# Fitting a minibinder to the helices of RsbW

One face of the serine/threonine-protein kinase RsbW from Thermonema is built from several helices and a long loop, with exposed leucines and isoleucines lying among acidic and basic side chains. A 69-residue minibinder was modelled across this surface, reaching it with five strands and their connecting loops.

The target sequence: MRLNLNIPYDSRYLSDLRRFVWRALHSLALSEITLNQLVLAVDEVCSNLIVHVPAASTDRIWVEIILKEDLLIIEIVDTSGRSAFDMKGYTPPRIQALIRSRRKGGLGLRLVRSIMDKVDVFEREGCRVWRLQKALVSEKAS

The starting binder: MEYKLLAGYYDYNNREFLDSPDESFYENTILKFPIEFIDGDKPVLLNVYVDKNENGDIFFKIPIFIKKD

Predicted starting complex, target first:
């Protein structure tokens, strides 16, 4: 399986993103909890790009969903060329600080890491790529 | 108990931390599940409520708790 979607850097399109991810993964033998956790993880990464990257109106976030046997790979590509995020040495903001500040933002990398088995951020062809990976185990019988 | 409410809920659609809503806010929930992680030295609990509208759009409503001292 290999599916893709692109959206503008605009929170109004996050609903389309969630529906795309849900539909792409719905046919897999996943528990409803796992399915919705994966939707939430993608939503968190994309929403952080929308909030923090000073993208132009014509820039797009590209999302690709790839299943290789039992390994799910989701790549989220920031095509703006304007992301400064560096995973090395990064310390996510404390949740209490985010809530106290009342700033718009996401729950952060800690949420994504609690859902995914592996999270990598790297550059490919001038674009910043977020690669999220999860080994899928059928949860339908449980 | 060991947890206290840190935010009434996180509105994932608007990316805002809001005060606790009334009970009717959760009446259309189709699924609820916890997510736990450590923030600094304290456990944080997210109670994720999943809602779905008539168009099939998925919404997350997330009250947030932190472990008491």
């Amino acid at each position: 399986m290999r599916l893709n979607l692109n959206i503008p850097y605009d929170s109004r399109y996050l609903s389309d993103l969630r529906r795309f991810v849900w539909r792409a993964l719905h046919s897999l033998a996943l528990s409803e909890i796992t399915l919705n956790q994966l939707v939430l993880a993608v939503d968190e990464v994309c929403s952080n790009l929308i909030v923090h990257v000073p993208a132009a109106s014509t820039d797009r976030i590209w999302v690709e969903i790839i299943l290789k046997e039992d390994l799910l790979i989701i790549e989220i590509v920031d095509t703006s060329g304007r992301s400064a995020f560096d995973m090395k040495g990064y310390t996510p903001p404390r949740i209490q600080a985010l809530i106290r500040s009342r700033r718009k933002g996401g729950l952060g990398l800690r949420l994504v890491r609690s859902i995914m088995d592996k999270v990598d951020v790297f550059e490919r062809e001038g674009c910043r790529v977020w690669r999220l990976q999860k080994a899928l185990v059928s949860e339908k019988a449980s | 108990m060991e947890y206290k409410l840190l935010a009434g809920y996180y509105d994932y659609n608007n990316r805002e931390f809001l005060d606790s809503p009334d009970e009717s806010f959760y009446e259309n929930t189709i699924l609820k599940f916890p997510i736990e992680f450590i923030d600094g030295d304290k456990p944080v609990l997210l109670n994720v409520y999943v809602d779905k509208n008539e168009n099939g759009d998925i919404f997350f409503k997330i009250p947030i708790f932190i472990k008491k001292d």

Every structure and every effect on binding described here came from a computer model's prediction and assessment of the interface, and none was measured. Each variant was built on the best design so far, called the reference, and compared with it. Mutations always refer to the binder.

## The rim near the target's Arg18

The first variant, Asn13→Gln/Ile30→Thr, was expected to leave binding about the same, and was not kept. The binder's loop residue Asn13 had grazed the target's Arg18, and the longer glutamine added only a glancing contact with target Ser11. Position 30, on the third strand, made no lasting contact with either side chain.

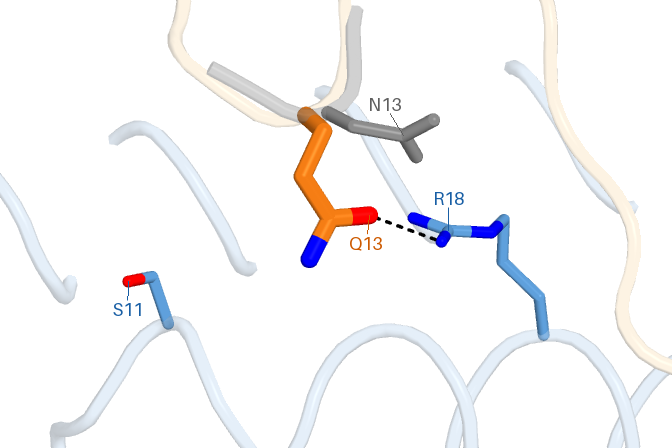
Asn13→Gln near target Ser11 and Arg18, with the old side chain in gray, the new one in orange and target residues in blue. These views use one predicted model apiece and draw its polar contacts as dashes; the text counts only contacts that most of the models share.

Ala7→Gly/Asn13→Gln was expected to hurt binding. This time Gln13 hydrogen-bonded to the target's Arg18, but position 7 lost the methyl group that had rested against target Ile99. That loss, or glycine's flexibility within a strand, may have outweighed the new bond, though neither mutation was tested alone.

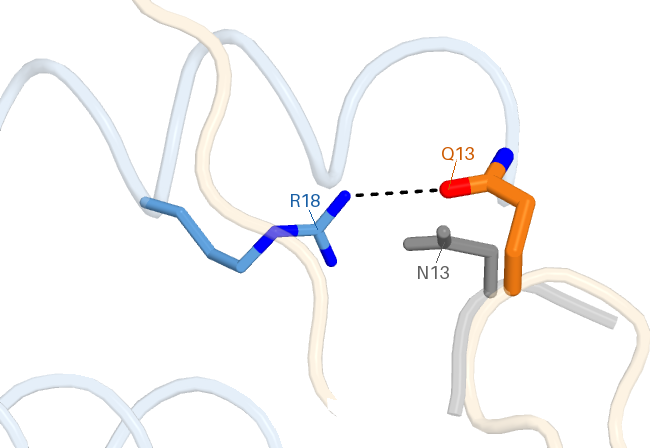
Asn13→Gln beside the target's Arg18.

## Across the sheet and its loops

Leu6→Tyr/Asn13→Asp/Asn14→Arg/Asp39→Glu was expected to hurt badly. The model could not place this binder reliably, so only the old contacts offered clues. Binder Leu6 had lain against the target's Gln96 and Ile99, while binder Asp39 formed a salt bridge with target Arg110 and a hydrogen bond to the backbone of target Ile95. Glutamate kept the charge but may have been too long to make both bonds.

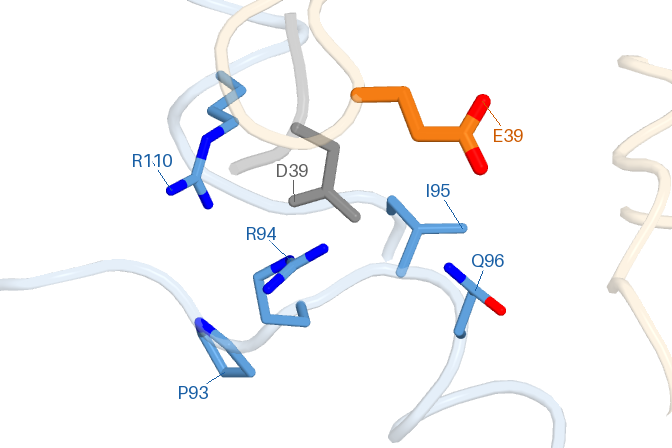
Asp39→Glu overlaid on the reference pose, with target Arg94, Ile95 and Arg110.

Val50→Asn/Phe60→Tyr was also expected to hurt a great deal. Val50 had touched the target's Asn36, and Phe60 had nestled among its Arg18, Val39 and Leu40. Both mutations put polar groups where nonpolar ones had fitted, a plausible cost, although the new complex was too uncertain to inspect.

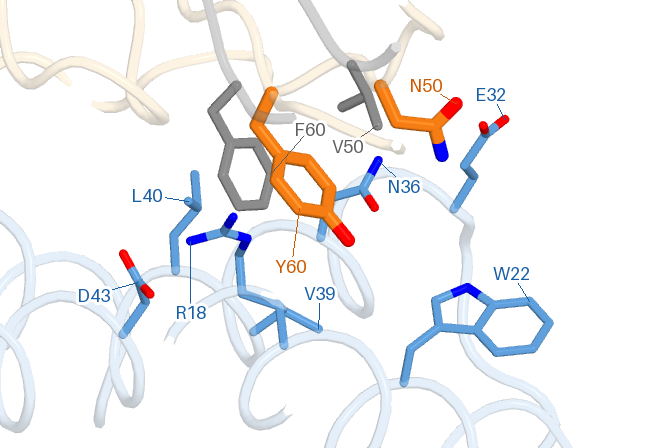
Val50→Asn and Phe60→Tyr with target Arg18, Asn36, Val39 and Leu40.

With Phe33→Leu/Phe37→Glu, the expected harm was again large, and no dependable binding arrangement emerged. Phe33 had covered the target's Ile33, Asn36 and Gln37, and Phe37 had leaned on its Ile95 and Arg110. Glutamate can pair with arginine, but probably could not replace the broad surface of a ring, and a second ring was lost at the same time.

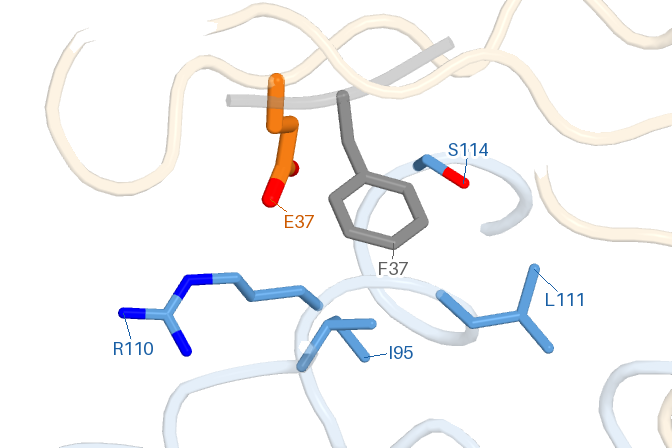
Phe37→Glu superimposed on the reference pose, among target Ile95, Arg110, Leu111 and Ser114.

Next came Ile35→Asn/Asp39→Leu/Phe59→Ala/Ile64→Phe, which was expected to hurt severely and left the binder's position unresolved. Ile35 had met the target's hydrophobic Leu111 and Ile115, unlikely partners for asparagine, and leucine could form neither polar bond of Asp39. Binder position 64 also grew bulkier beside target Ile99, so several causes were possible.

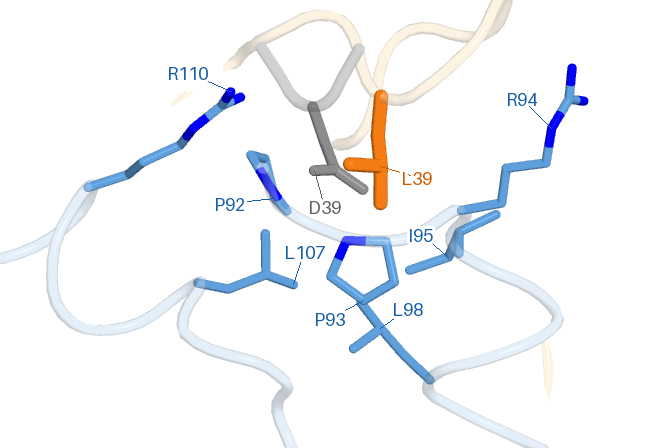
Asp39→Leu with target Arg94, Ile95, Leu107 and Arg110.

Tyr12→Ile/Val48→Pro was expected to hurt sharply. Both original residues had contacted the target's Leu40, and Tyr12 had also hydrogen-bonded to its Glu44. Isoleucine has no polar tip, and proline lacks the backbone NH that helps strands pair. Either might have mattered, but there was no trustworthy complex to distinguish them.

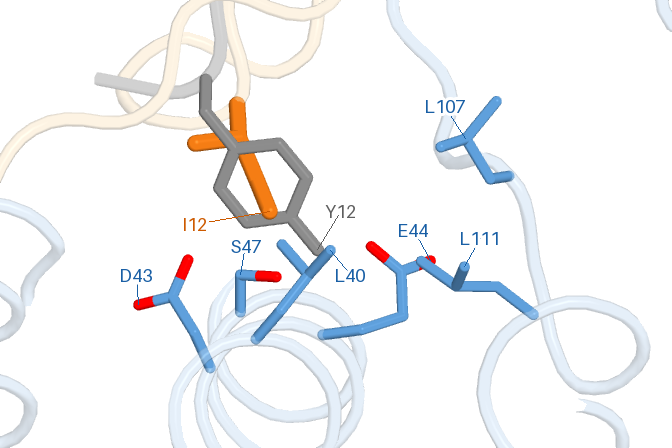
Tyr12→Ile near target Leu40, Asp43, Glu44 and Ser47.

For Arg15→Lys/Gly40→Tyr/Val48→Met/Gly56→Asp, the model predicted serious harm and no clear placement. Arg15 had formed salt bridges with the target's Asp43 and Glu44 and a hydrogen bond with its Ser47, a network that lysine's single amino group might struggle to span. Replacing two glycines and enlarging Val48 could also have strained the binder's fold.

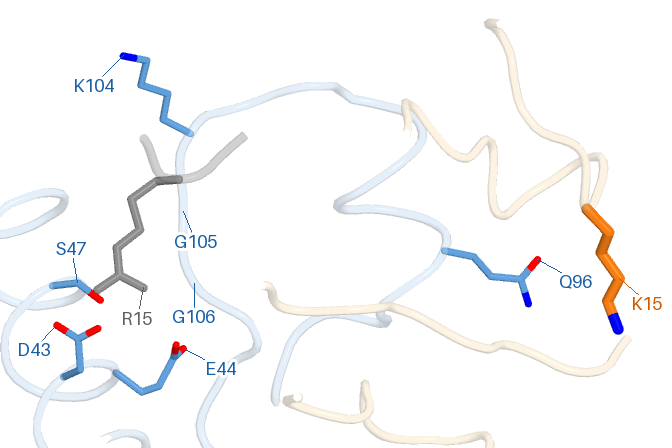
Arg15→Lys laid onto the reference pose, with target Asp43, Glu44 and Ser47.

Phe17→Ala/Phe33→Tyr/Leu46→Gln/Lys52→Arg was expected to hurt heavily, and its contacts could not be read with confidence. In the reference, Phe17 sat against a hydrophobic cluster formed by the target's Leu98, Ile99 and Leu107, and binder Leu46 brushed target Leu107 and Leu111. Alanine and glutamine would offer that region much less nonpolar surface, which may have been part of the cost.

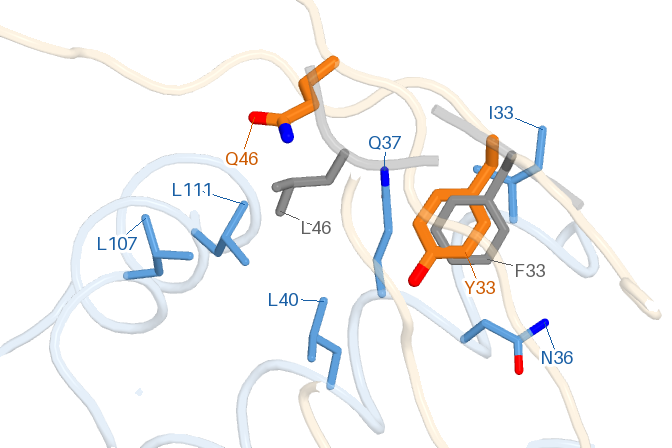
Phe33→Tyr and Leu46→Gln with target Ile33, Asn36, Gln37, Leu107 and Leu111.

The pair Tyr10→Trp/Asn14→Trp was expected to hurt greatly. Tyr10 had lain against the target's Leu107 while hydrogen-bonding to the backbone of its Gly105, and Asn14 had just reached its Lys104. Two bulky indoles may have been more than the space along this target loop allowed, though the model gave no reliable fit to check.

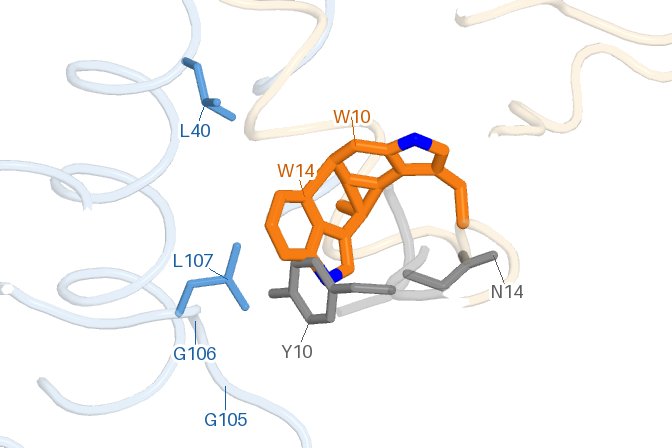
Tyr10→Trp and Asn14→Trp overlaid on the reference pose, with target Leu40, Gly105, Gly106 and Leu107.

Leu6→Lys/Phe33→Leu/Glu36→Arg/Lys52→Pro brought another large expected loss and an uncertain placement. Binder Glu36 and Lys52 had only skimmed the target, but proline could have disrupted the fourth strand regardless. The variant also removed the binder's ring over target Ile33, Asn36 and Gln37, and put a charge where Leu6 had met target Ile99.

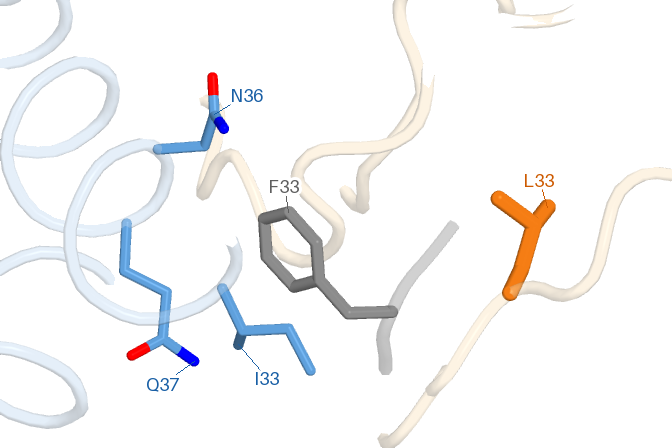
Phe33→Leu superimposed on the reference pose, beside target Ile33, Asn36 and Gln37.

## Around the target's Leu40, Asp43 and Glu44

Tyr12→Phe/Phe60→Asp was expected to hurt markedly, with no convincing complex predicted. Position 12 lost its hydroxyl beside the target's Glu44. Position 60 traded a ring for a small charged group, which presumably suited the target's Val39 and Leu40 poorly even with its Arg18 nearby.

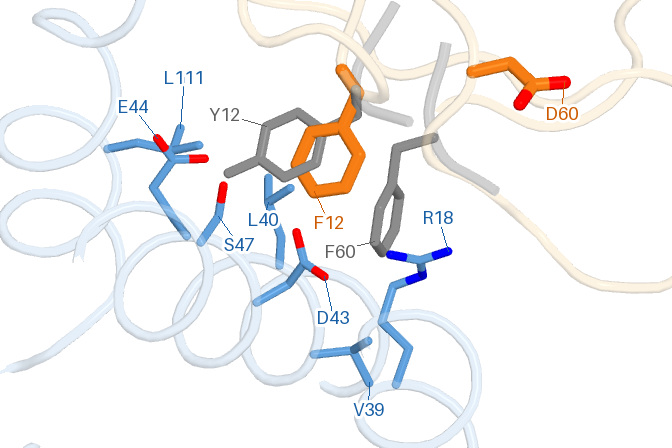
Tyr12→Phe and Phe60→Asp with target Arg18, Val39, Leu40, Asp43 and Glu44.

Leu6→Pro/Tyr12→Lys/Asn13→Gln/Pro63→Glu was expected to help, and all four mutations entered the new reference. Lys12 stayed against the target's Leu40 and formed salt bridges with its Asp43 and Glu44. Lysine seemed well matched here, with a hydrocarbon stem for the leucine and a positive tip for the acids. Binder Gln13 hydrogen-bonded to target Arg18, while binder Arg15 gave up its bridge to target Asp43 and gained contact with target Val51.

Pro6 lost the contacts that Leu6 had made, and position 63 had no steady contact before or after. Those mutations might have acted through the binder's shape, and the gain could not be assigned to any one of the four.

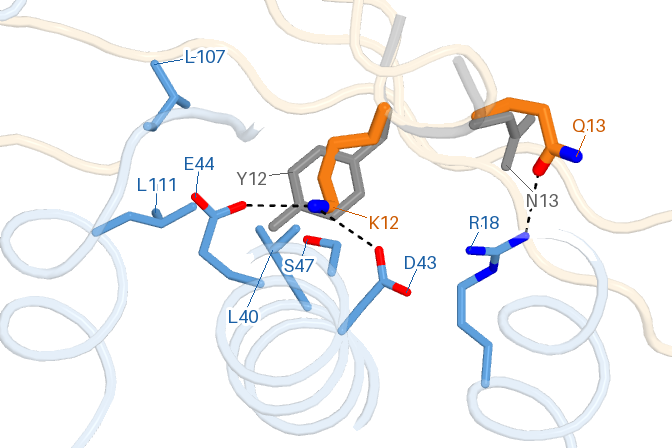
Tyr12→Lys and Asn13→Gln with target Arg18, Leu40, Asp43 and Glu44.

## From the target's Arg102 to Arg110

Built on this reference, Glu16→Pro/Ile35→Trp/Phe37→Asn/Asp39→Leu was expected to hurt badly. The binder shifted on the target. Pro16 lost a salt bridge to target Lys104, and Trp35 no longer reached target Leu111 and Ile115. Asn37 made a backbone hydrogen bond to target Arg110 in place of the ring's broad contacts, and Leu39 settled against target Leu107 without the aspartate's polar bonds. The new contacts apparently did not repay the losses along the third strand.

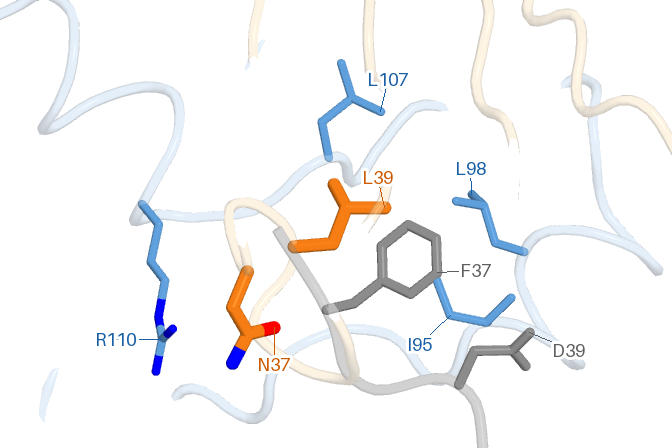
Phe37→Asn and Asp39→Leu with target Ile95, Leu98, Leu107 and Arg110, the reference binder laid onto the variant's pose.

Tyr10→Glu/Phe33→His was expected to hurt severely too, and the model could not settle on where it bound. Tyr10 had rested along the target's Gly106 and Leu107, and Phe33 over its Ile33, Asn36 and Gln37. Smaller, more polar side chains plausibly weakened both patches at once.

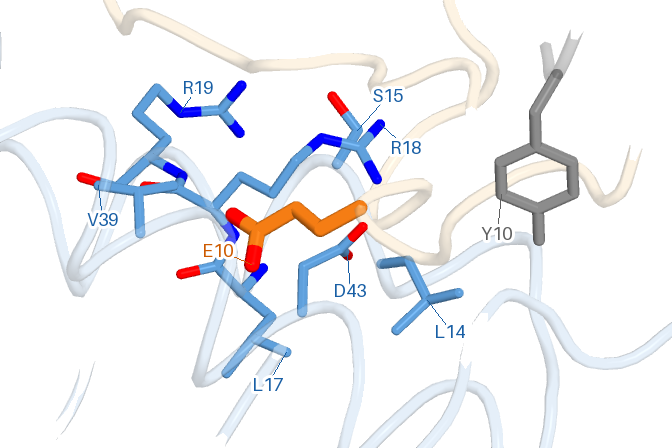
Tyr10→Glu overlaid on the reference pose, with target Ser15, Arg18, Arg19, Val39 and Asp43.

Little difference was expected from Asn14→Gln/Asp19→Ser, so the reference stayed. Gln14 gained a backbone hydrogen bond to the target's Lys104, while position 19 exchanged a salt bridge with target Arg102 for a hydrogen bond. These changes may have offset each other, or simply counted for little.

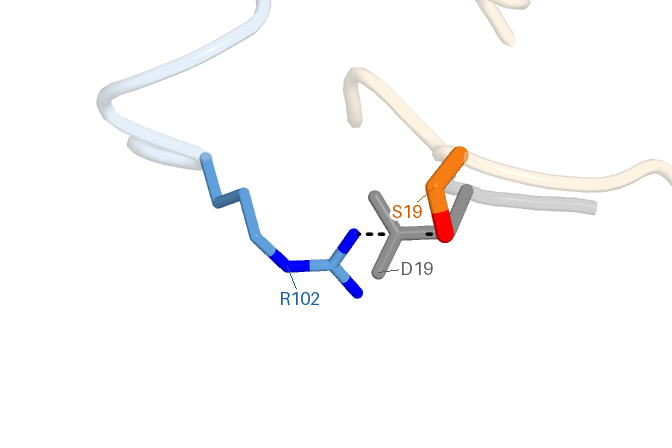
Asp19→Ser beside the target's Arg102.

## The strands over the target's helices

Arg15→Thr/Gly56→Trp/Phe60→Trp/Ile66→Ser was expected to hurt a great deal. Trp56 found the target's Arg18, Arg19 and Trp22, but the binder had moved. Position 60 left target Arg18 and Val39 to lie against target Leu40 and Leu111. Thr15 no longer reached target Val51, Ser66 lost target Gln96, and the binder's Lys12 lost its close fit against target Leu40 and Asp43. The larger rings may have gained local contact at the expense of the overall fit.

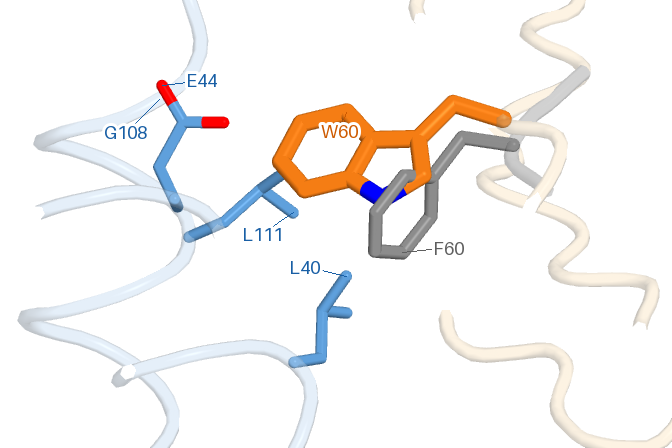
Phe60→Trp with target Leu40, Glu44, Gly108 and Leu111, the reference binder laid onto the variant's pose.

Gly8→Ala/Ile30→Thr was expected to help, and became the reference. Gly8 had scarcely reached the target's Ile99, whereas alanine sat against it. Thr30 made no steady contact, and elsewhere binder Lys12 gained a hydrogen bond to target Ser47 and binder Ile58 a contact with target Arg18. An added methyl group filling a small hydrophobic gap was a plausible explanation, but Ala8 was never tested without Thr30.

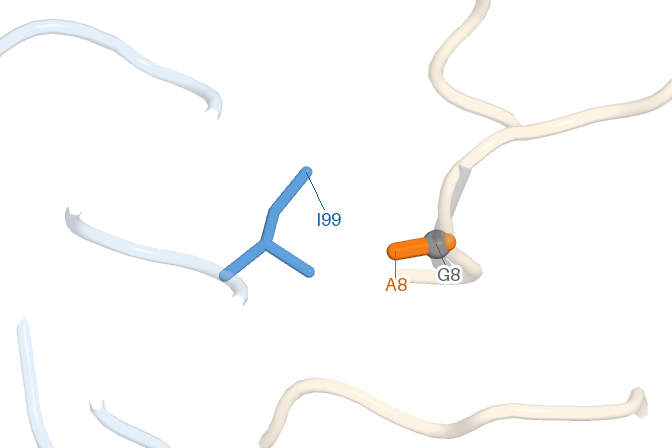
Gly8→Ala beside the target's Ile99.

Phe33→Ile/Phe59→Met was expected to hurt. The binder's new isoleucine still touched the target's Ile33, Asn36 and Gln37, and Met59 lost only a faint contact with target Arg18, so the local contacts explained little. Farther off, hydrogen bonds from binder Tyr10 to target Gly105 and from binder Asp57 to target Ser15 disappeared, suggesting a subtly poorer fit.

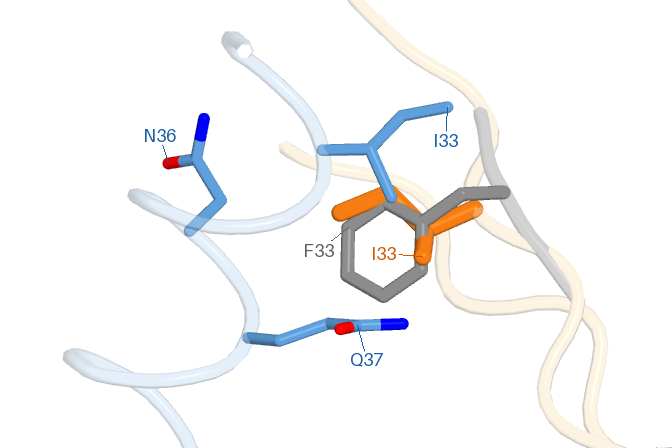
The binder's Phe33→Ile with target Ile33, Asn36 and Gln37.

## The whole interface

The best design carried Leu6→Pro/Gly8→Ala/Tyr12→Lys/Asn13→Gln/Ile30→Thr/Pro63→Glu. It was predicted to bind better than the starting design, and its interface was modelled with confidence.

Its sequence: MEYKLPAAYYDKQNREFLDSPDESFYENTTLKFPIEFIDGDKPVLLNVYVDKNENGDIFFKIEIFIKKD

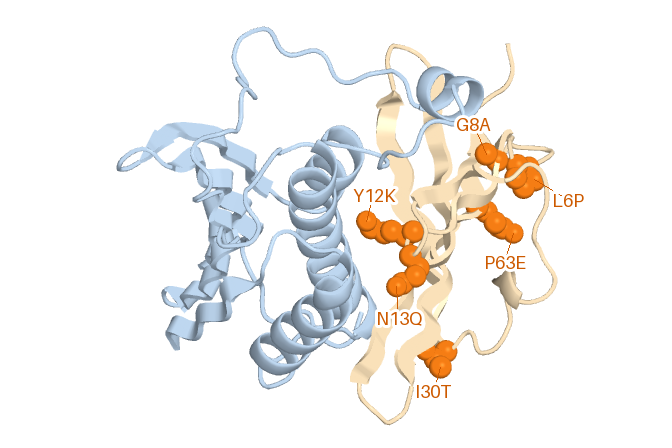
The final complex, with the target in pale blue, the binder in pale orange and side chains that differ from the start as orange spheres.

The predictions favored a broad hydrophobic face on the binder. Phe17 covered the target's Leu98, Ile99 and Leu107, Phe33 its Ile33, Asn36 and Gln37, and Phe60 its Arg18, Val39 and Leu40. Ile35 met the target's Leu111 and Ile115, Phe37 its Ile95 and Arg110, and the small Ala8 its Ile99.

Around that face, they favored complementary charges and hydrogen bonds. The binder's long, positive Lys12 and Arg15 lay along the target helix bearing Asp43, Glu44 and Ser47. Binder Asp39 and Asp57 paired with target Arg110 and Arg19 respectively, and binder Tyr10 hydrogen-bonded to the backbone of the target's loop.

The predictions went against variants that shrank the central phenylalanines or made them polar, replaced Asp39, introduced tryptophans, or put proline or glycine into a strand. Because every variant combined mutations, these were patterns rather than proven rules for single positions. Overall, the model favored keeping the hydrophobic face intact while matching charge and filling small gaps around it.